# A nanobody against a Planosporangium BlaI/MecI/CopY family regulator

Target sequence: MLDQASPTKADLERDVISMLASGDQPMTLEQVRERLGRTVMATTVMAVLNRLLEQGLARCEWVGRSCLYTAAPDRAELAAGRIRAVLDAGGDRRAVLTRFVAMLPPDAERVLIDLLRQGHPELADGR

Starting nanobody: EVQLVESGGGVVQPGGSLRLSCVASRIISGLRLMAWYRQTPGNQRDWLATILSSGNTGYADSVKGRFTVSRDNAKNTVYLQMNSLRPEDTALYYCRDEDYGYWGQGTLVTVSS

A model of the two together, with the target as the first chain:
Amino acid sequence: MLDQASPTKADLERDVISMLASGDQPMTLEQVRERLGRTVMATTVMAVLNRLLEQGLARCEWVGRSCLYTAAPDRAELAAGRIRAVLDAGGDRRAVLTRFVAMLPPDAERVLIDLLRQGHPELADGR
Amino acid sequence: EVQLVESGGGVVQPGGSLRLSCVASRIISGLRLMAWYRQTPGNQRDWLATILSSGNTGYADSVKGRFTVSRDNAKNTVYLQMNSLRPEDTALYYCRDEDYGYWGQGTLVTVSS
């Protein structure tokens, strides 16, 4: 029995963001669950979708009694959310970030440094 | 970049079976969220089945019970076993990496007497 193969909530967030971002049509909760597999509890799918709504990564349009979910229209926000979901689902966040930073071109590296200093003034004080 | 290549399509009679394969090359992060779609002329691609890295699978109602998606991670391959084929299953079949949005080139399945 490998219930250990069951996806974590972070894995499901990554999956759902991908499904909404790649989909041609808005989806109901049941359609999302159908794609994830019916072994995923409906309450789990609901929690994931609500978290994505709270984070601004998904939108919900009501049609009758059903909410139709889509990916947020802000492409930068959506990309940032997918990056965060990947980090949350990965086992070794430090290792992933280390390799990601090493892959950055110099102009992107400078943007990242500047943004981090703006959000964390203590880093600008030299340490 | 990932390249996806479907194979296994062909002509079969109604009630027949086919197994499609989707082989991925140059996987950066491994196969995680993979799906099968099909398309008839003049229509959008219809979702058929999804398989997660966890092994969870989901199916569209139109194919549930007749189609089975599976994967072999050692071969970077996803399969679609199609049984009890009907003329309305005639279509171009695609695999897709849902994380990155990559499509294969498609493989044609024709179900006719």

The target is a BlaI/MecI/CopY family transcriptional regulator from Planosporangium, possibly just one domain of it. The site comprises target residues R14, D15, S18, M19, S22, E34, R35 and L36 in helices, and P7, G23, Q25, G37, T39 and V40 in loops. Numbering is sequential along each chain and follows no antibody scheme.

All structures and outcomes here are computed rather than measured, so real binding may differ. Each variant is made from, and compared with, the working design, meaning the best one so far.

## The CDR loops around target R14 and D15

Does the R32->L variant show enhanced predicted affinity over the working design?

Result: No, diminished. The binder's R32, in CDR1, forms a salt bridge with target D15 and lies against target R14, despite their shared positive charge. Leucine keeps the contact with R14 but cannot pair with D15. The salt bridge appears to be worth more than relief from the like charge, and the starting nanobody remains the working design.

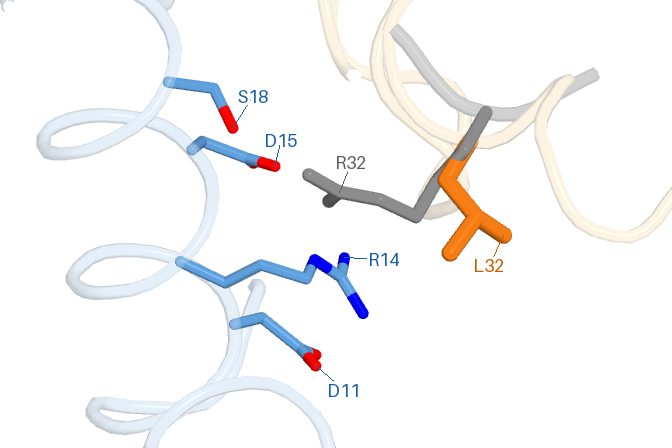
R32->L beside target D11, R14, D15 and S18, with the old side chain in gray, the new one in orange and target residues in blue. The close-ups each come from a single predicted structure, whose polar contacts are dashed; a bond that most other predictions lack is treated as absent in the text.

Weaker or stronger in the prediction: the binder with L33->R + D99->Q?

Result: Much weaker. In CDR1, L33 rests on target D15 and M19. In CDR3, D99 makes a salt bridge with target R14, a hydrogen bond to S18 and a backbone hydrogen bond to R82. The variant has no reliable placement on the target. Adding a charge at a packed position and removing one from a salt bridge could each hurt, but this pair cannot tell them apart.

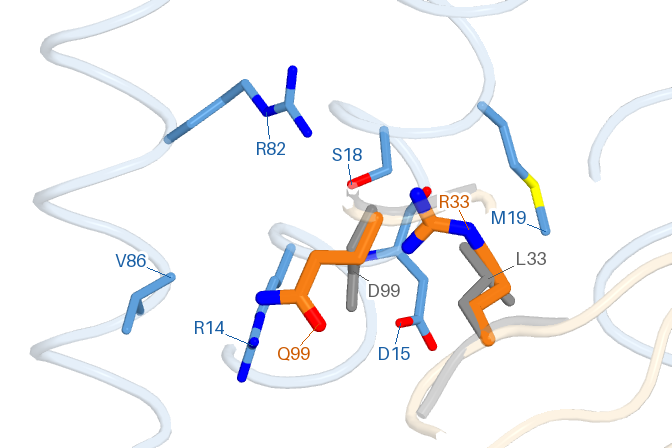
L33->R + D99->Q overlaid on the working design's pose, near target R14, D15, S18, M19 and R82.

## CDR2 and CDR3, near target P7 and S22

In the computational model, does N56->L + R96->K tighten or loosen the complex with the target?

Result: It tightens the complex. In CDR2, N56 hydrogen-bonds to target T39, whereas leucine settles against target P7, whose nonpolar ring suits it. In CDR3, lysine keeps the packing and backbone hydrogen bond that R96 has with target S22, and adds a further hydrogen bond to that serine. Elsewhere, the binder's framework Y37 gains a hydrogen bond to target R35.

Neither replacement can be credited alone, and both are carried into the new working design.

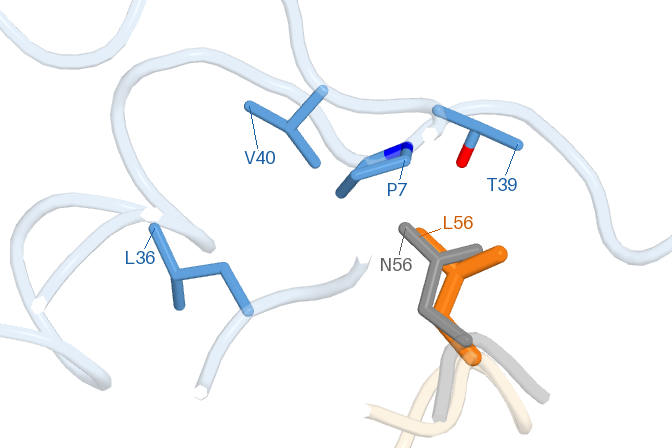
N56->L with target P7, L36, T39 and V40.

After G55->F + Y59->S, how well is this binder predicted to bind?

Result: Probably far less well than before. Both positions are in CDR2, where G55 has no lasting contact with the target and Y59 only grazes target E34. The model finds no convincing pose for the variant, which these sparse contacts do not explain. The loop may need glycine's backbone freedom or the tyrosine's support to hold its shape.

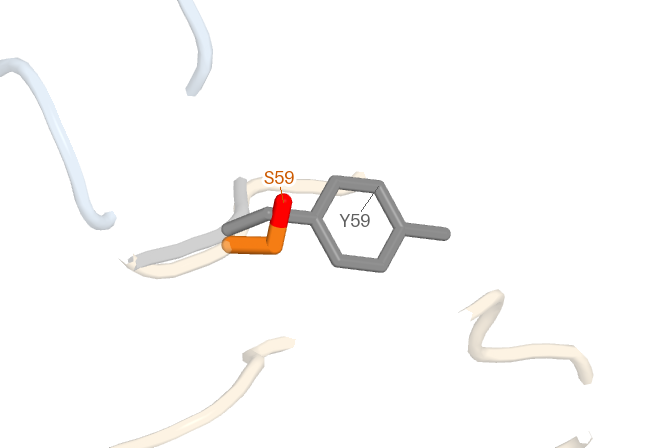
Y59->S overlaid on the working design's pose, with no target residue near enough to draw.

Could you give me your best estimate of whether L56->I + D99->R strengthens, weakens or preserves binding to the target?

Result: Weakens it greatly, by this computed estimate. In the working design, L56 lies on target P7, while D99 hydrogen-bonds to target S18 and, through its backbone, to R82. The variant cannot be placed with confidence. Isoleucine branches closer to the backbone than leucine, and arginine brings positive charge toward target R14 and R82. The charge reversal is the more drastic change, though it is not isolated here.

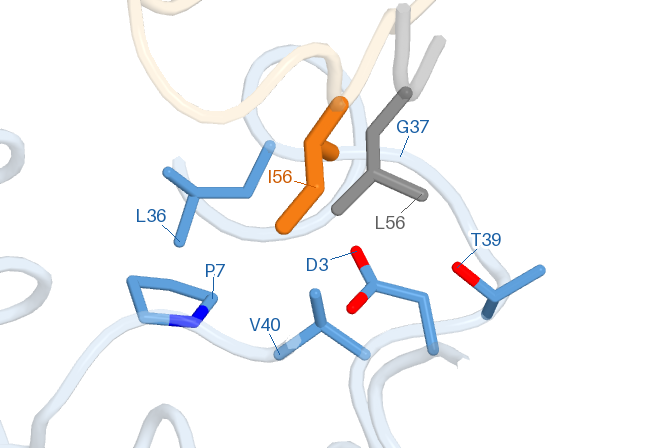
L56->I with target P7, L36, G37, T39 and V40.

Can you tell me whether E98->R improves or worsens predicted binding to the target?

Result: Worsens it, by a large margin. E98, in CDR3, hydrogen-bonds to target S22 through both its side chain and its backbone. With arginine there, no dependable pose emerges. A carboxylate readily accepts a hydrogen bond from serine, while arginine is a longer, positively charged donor that probably cannot reproduce the arrangement.

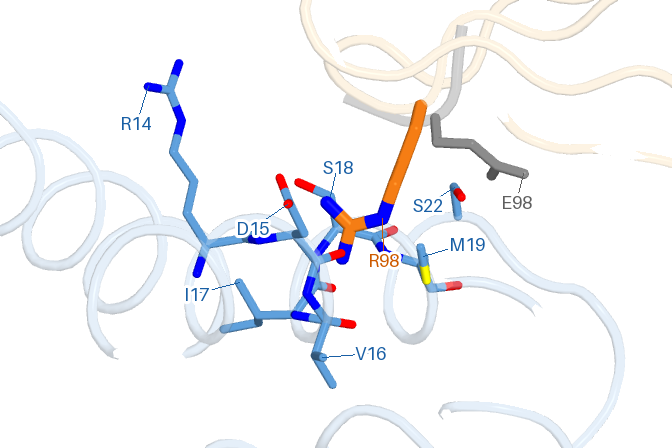
E98->R overlaid on the working design's pose, near target R14, D15, S18, M19 and S22.

## CDR1 against target D15 and M19

Does the R32->N variant show enhanced affinity over the working design in the model?

Result: No, diminished. The binder's arginine reaches both target R14 and D15, but the short, neutral asparagine keeps no consistent contact with the target. Like leucine, it gives up the salt bridge, which suggests that this position needs reach and positive charge together.

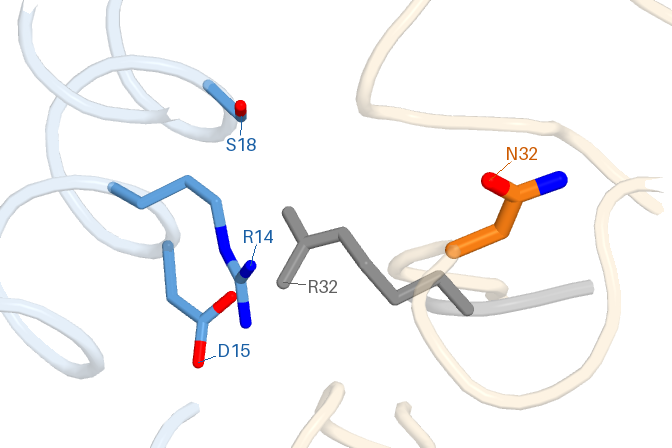
R32->N with target R14, D15 and S18.

Weaker or stronger, as modelled: the binder with L33->R alone?

Result: Much weaker. Leucine fits against target D15 and M19, and arginine leaves the binder without a credible pose. A nearby aspartate might seem to invite arginine, but the position probably needs a compact nonpolar group against the methionine. This replacement could by itself account for the earlier L33->R + D99->Q outcome, so that pair says little about glutamine.

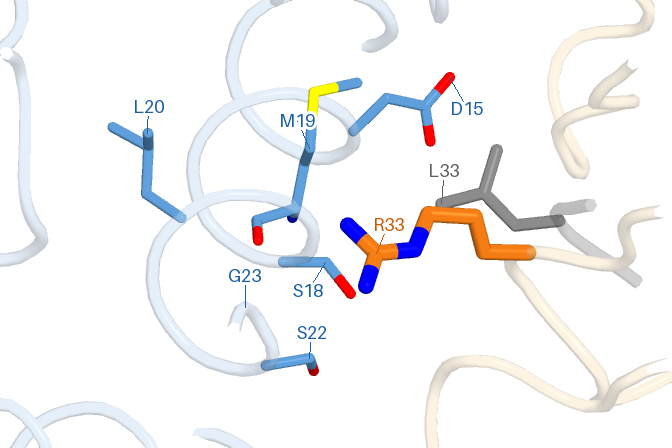
L33->R with target D15, S18, M19 and S22.

## CDR2 and the target surface along it

In the computational model, does T50->I tighten or loosen the complex with the target?

Result: It loosens the complex considerably. T50, in CDR2, just brushes target M19 and R35. Isoleucine might be expected to pack better on methionine, yet the variant has no trustworthy pose. The light contacts leave the cause open: there may be no room for a larger side chain, or the threonine hydroxyl may matter within the binder.

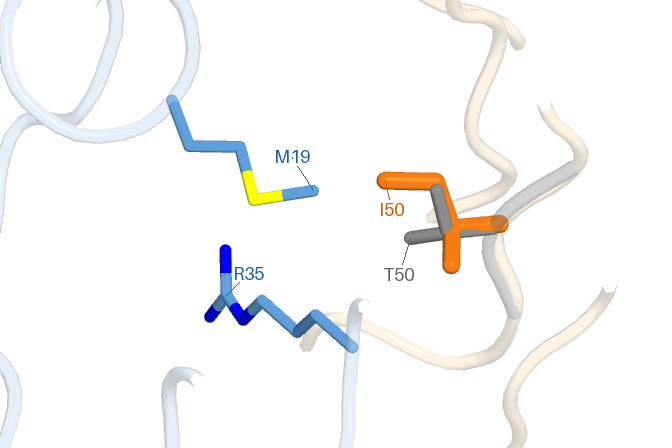
T50->I overlaid on the working design's pose, near target M19 and R35.

After S54->W, how well is this binder expected to bind?

Result: Probably less well than before. S54, in CDR2, makes only glancing contact with target A5, while tryptophan spreads across target P7, D11, L12 and D15. The broader contact does not translate into a better prediction. One possible reason is that the large ring shields the acidic D11 and D15 from water without offering a compensating charge.

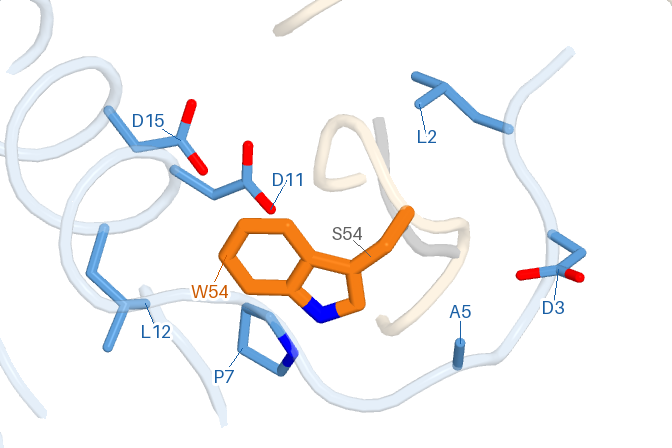
S54->W with target A5, P7, D11, L12 and D15.

Could you give me your best estimate of whether G58->I strengthens, weakens or preserves binding to the target?

Result: Weakens it sharply, by the model's estimate. G58, in CDR2, skims target E34, R35 and G37, where a helix gives way to a loop. With isoleucine, the binder's position becomes uncertain. Having no side chain probably lets glycine sit close to this surface, and a branched group may hold the chains apart.

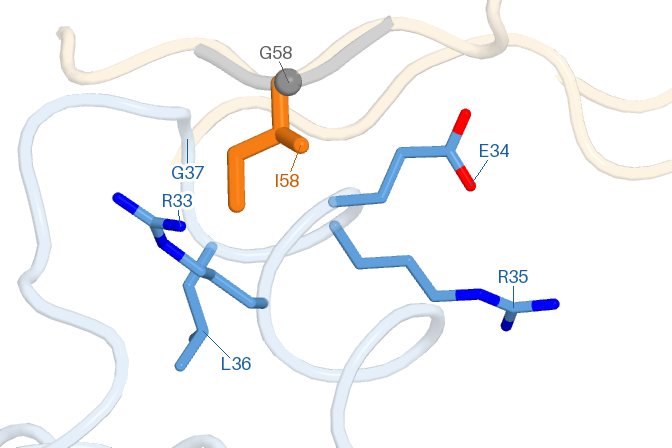
G58->I overlaid on the working design's pose, near target E34, R35, L36 and G37.

Can you tell me whether G58->V + D99->N improves or worsens modelled binding to the target?

Result: Worsens it greatly. Valine adds a branched side chain where G58 passes target E34, R35 and G37. Asparagine keeps the size of D99, the partner of target S18 and R82, but removes its charge. No reliable pose is found. Crowding at position 58 would agree with the isoleucine variant, though the lost charge may also contribute.

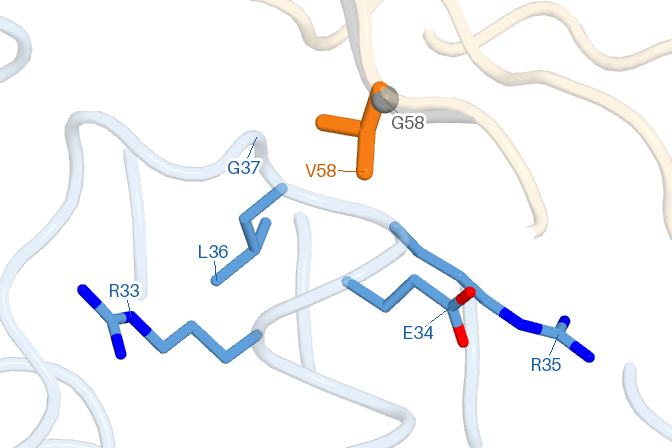
G58->V overlaid on the working design's pose, near target E34, R35, L36 and G37.

## CDR3 and the other loops, around target S18 and S22

Does the D99->K variant show enhanced computed affinity over the working design?

Result: No, greatly diminished. D99 hydrogen-bonds to target S18 and, by its backbone, to R82, whereas the lysine variant has no well-defined pose. Position 99 is changed alone here, so the loss belongs to it. A long, positive side chain is probably unwelcome near target R14 and R82, a reading that also fits the variant containing D99->R.

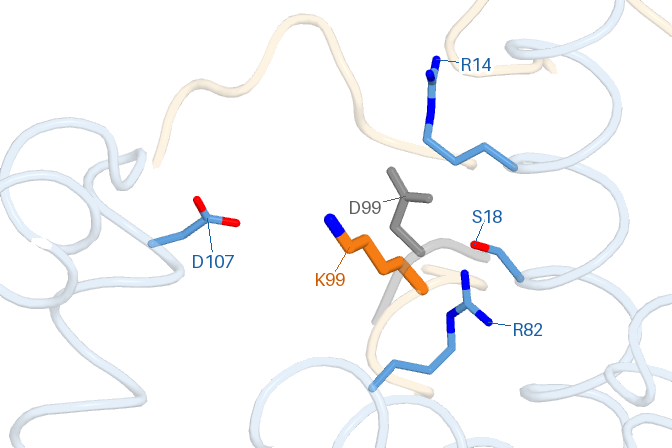
D99->K with target R14, S18, R82 and D107.

Weaker or stronger by prediction: the binder with R32->Q + Y100->M?

Result: Weaker. Glutamine at position 32 loses the salt bridge with target D15 and only grazes R14. At position 100, in CDR3, tyrosine and methionine both make marginal contact with target R82. The lost salt bridge is the likelier cause, in line with the leucine and asparagine variants, although an effect of methionine cannot be excluded.

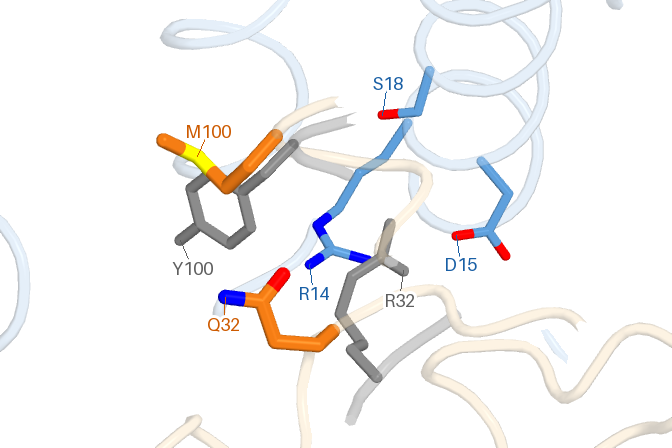
R32->Q + Y100->M with target R14, D15 and S18.

In the computational model, does G101->A tighten or loosen the complex with the target?

Result: It tightens the complex. G101, in CDR3, hardly reaches target S22, while alanine packs against it. The added methyl group seems to fill a small gap, and it may also steady the loop by restricting the backbone. A101 joins L56 and K96 in the working design.

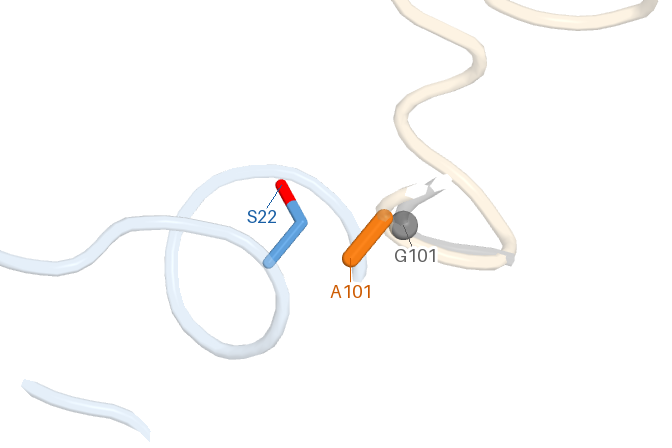
G101->A with target S22.

After Y59->R + D99->E, how well does the model expect this binder to bind?

Result: Probably less well than before. Arginine at position 59 only brushes target E34, just as tyrosine does. At position 99, glutamate gives up aspartate's hydrogen bond to target S18, and instead makes a salt bridge with R14 and a backbone hydrogen bond to R82. The binder's R32 also gains a salt bridge and a hydrogen bond with target D11.

These gains do not explain the decline. The lost S18 bond or the missing tyrosine could be responsible, and the working design stays as it is.

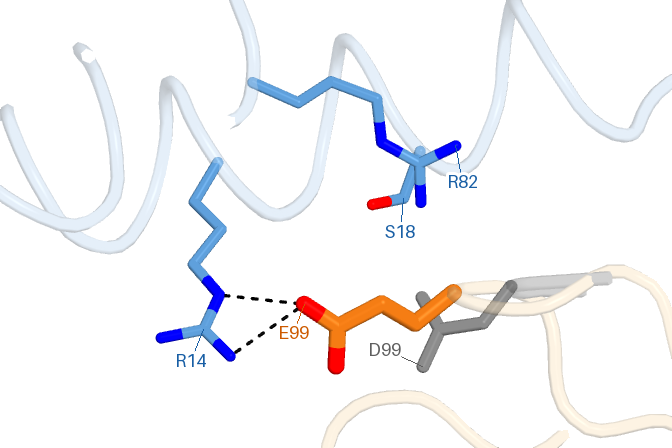
D99->E with target R14, S18 and R82.

## The whole interface

The best design overall carries N56->L + R96->K + G101->A. It is predicted to bind far better than the starting nanobody, with moderate confidence in the modelled interface.

Final nanobody: EVQLVESGGGVVQPGGSLRLSCVASRIISGLRLMAWYRQTPGNQRDWLATILSSGLTGYADSVKGRFTVSRDNAKNTVYLQMNSLRPEDTALYYCKDEDYAYWGQGTLVTVSS

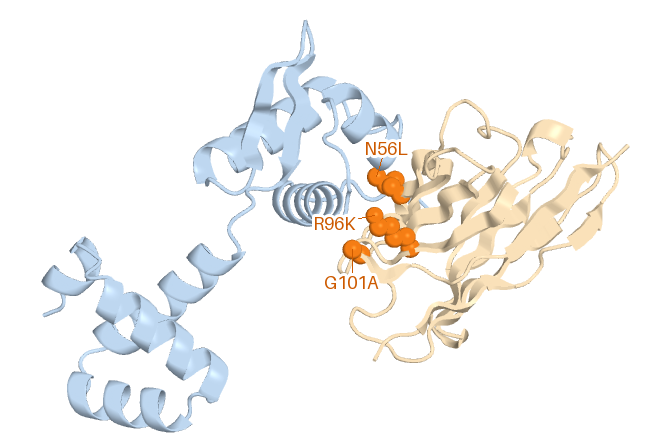
The final complex, with the target in pale blue, the binder in pale orange and the side chains that differ from the start as orange spheres.

What does this target want from a binder?

Along the target helix running from R14 to S22, the predictions favor a long, positive side chain at binder position 32 to pair with target D15, and a nonpolar leucine at 33 against M19. They favor acidic residues at binder positions 98 and 99, hydrogen-bonding to target S22 and S18 respectively. Binder K96 and the small A101 complete the contacts around S22.

In CDR2, nonpolar contact comes from L52 on target L36 and L56 on target P7, although the support for L56 is shared with K96. The binder's framework contributes too, with W47 against target E34 and R35, Y37 hydrogen-bonding to R35, and Q44 to Q25.

The predictions argue against neutral residues at binder position 32, positive ones at 33, 98 or 99, and added bulk at 50, 54 or 58. G55 and Y59 are safest left alone, though neither is tested singly. Light contact does not necessarily mean spare room, and the only added bulk favored on its own is the methyl group of A101.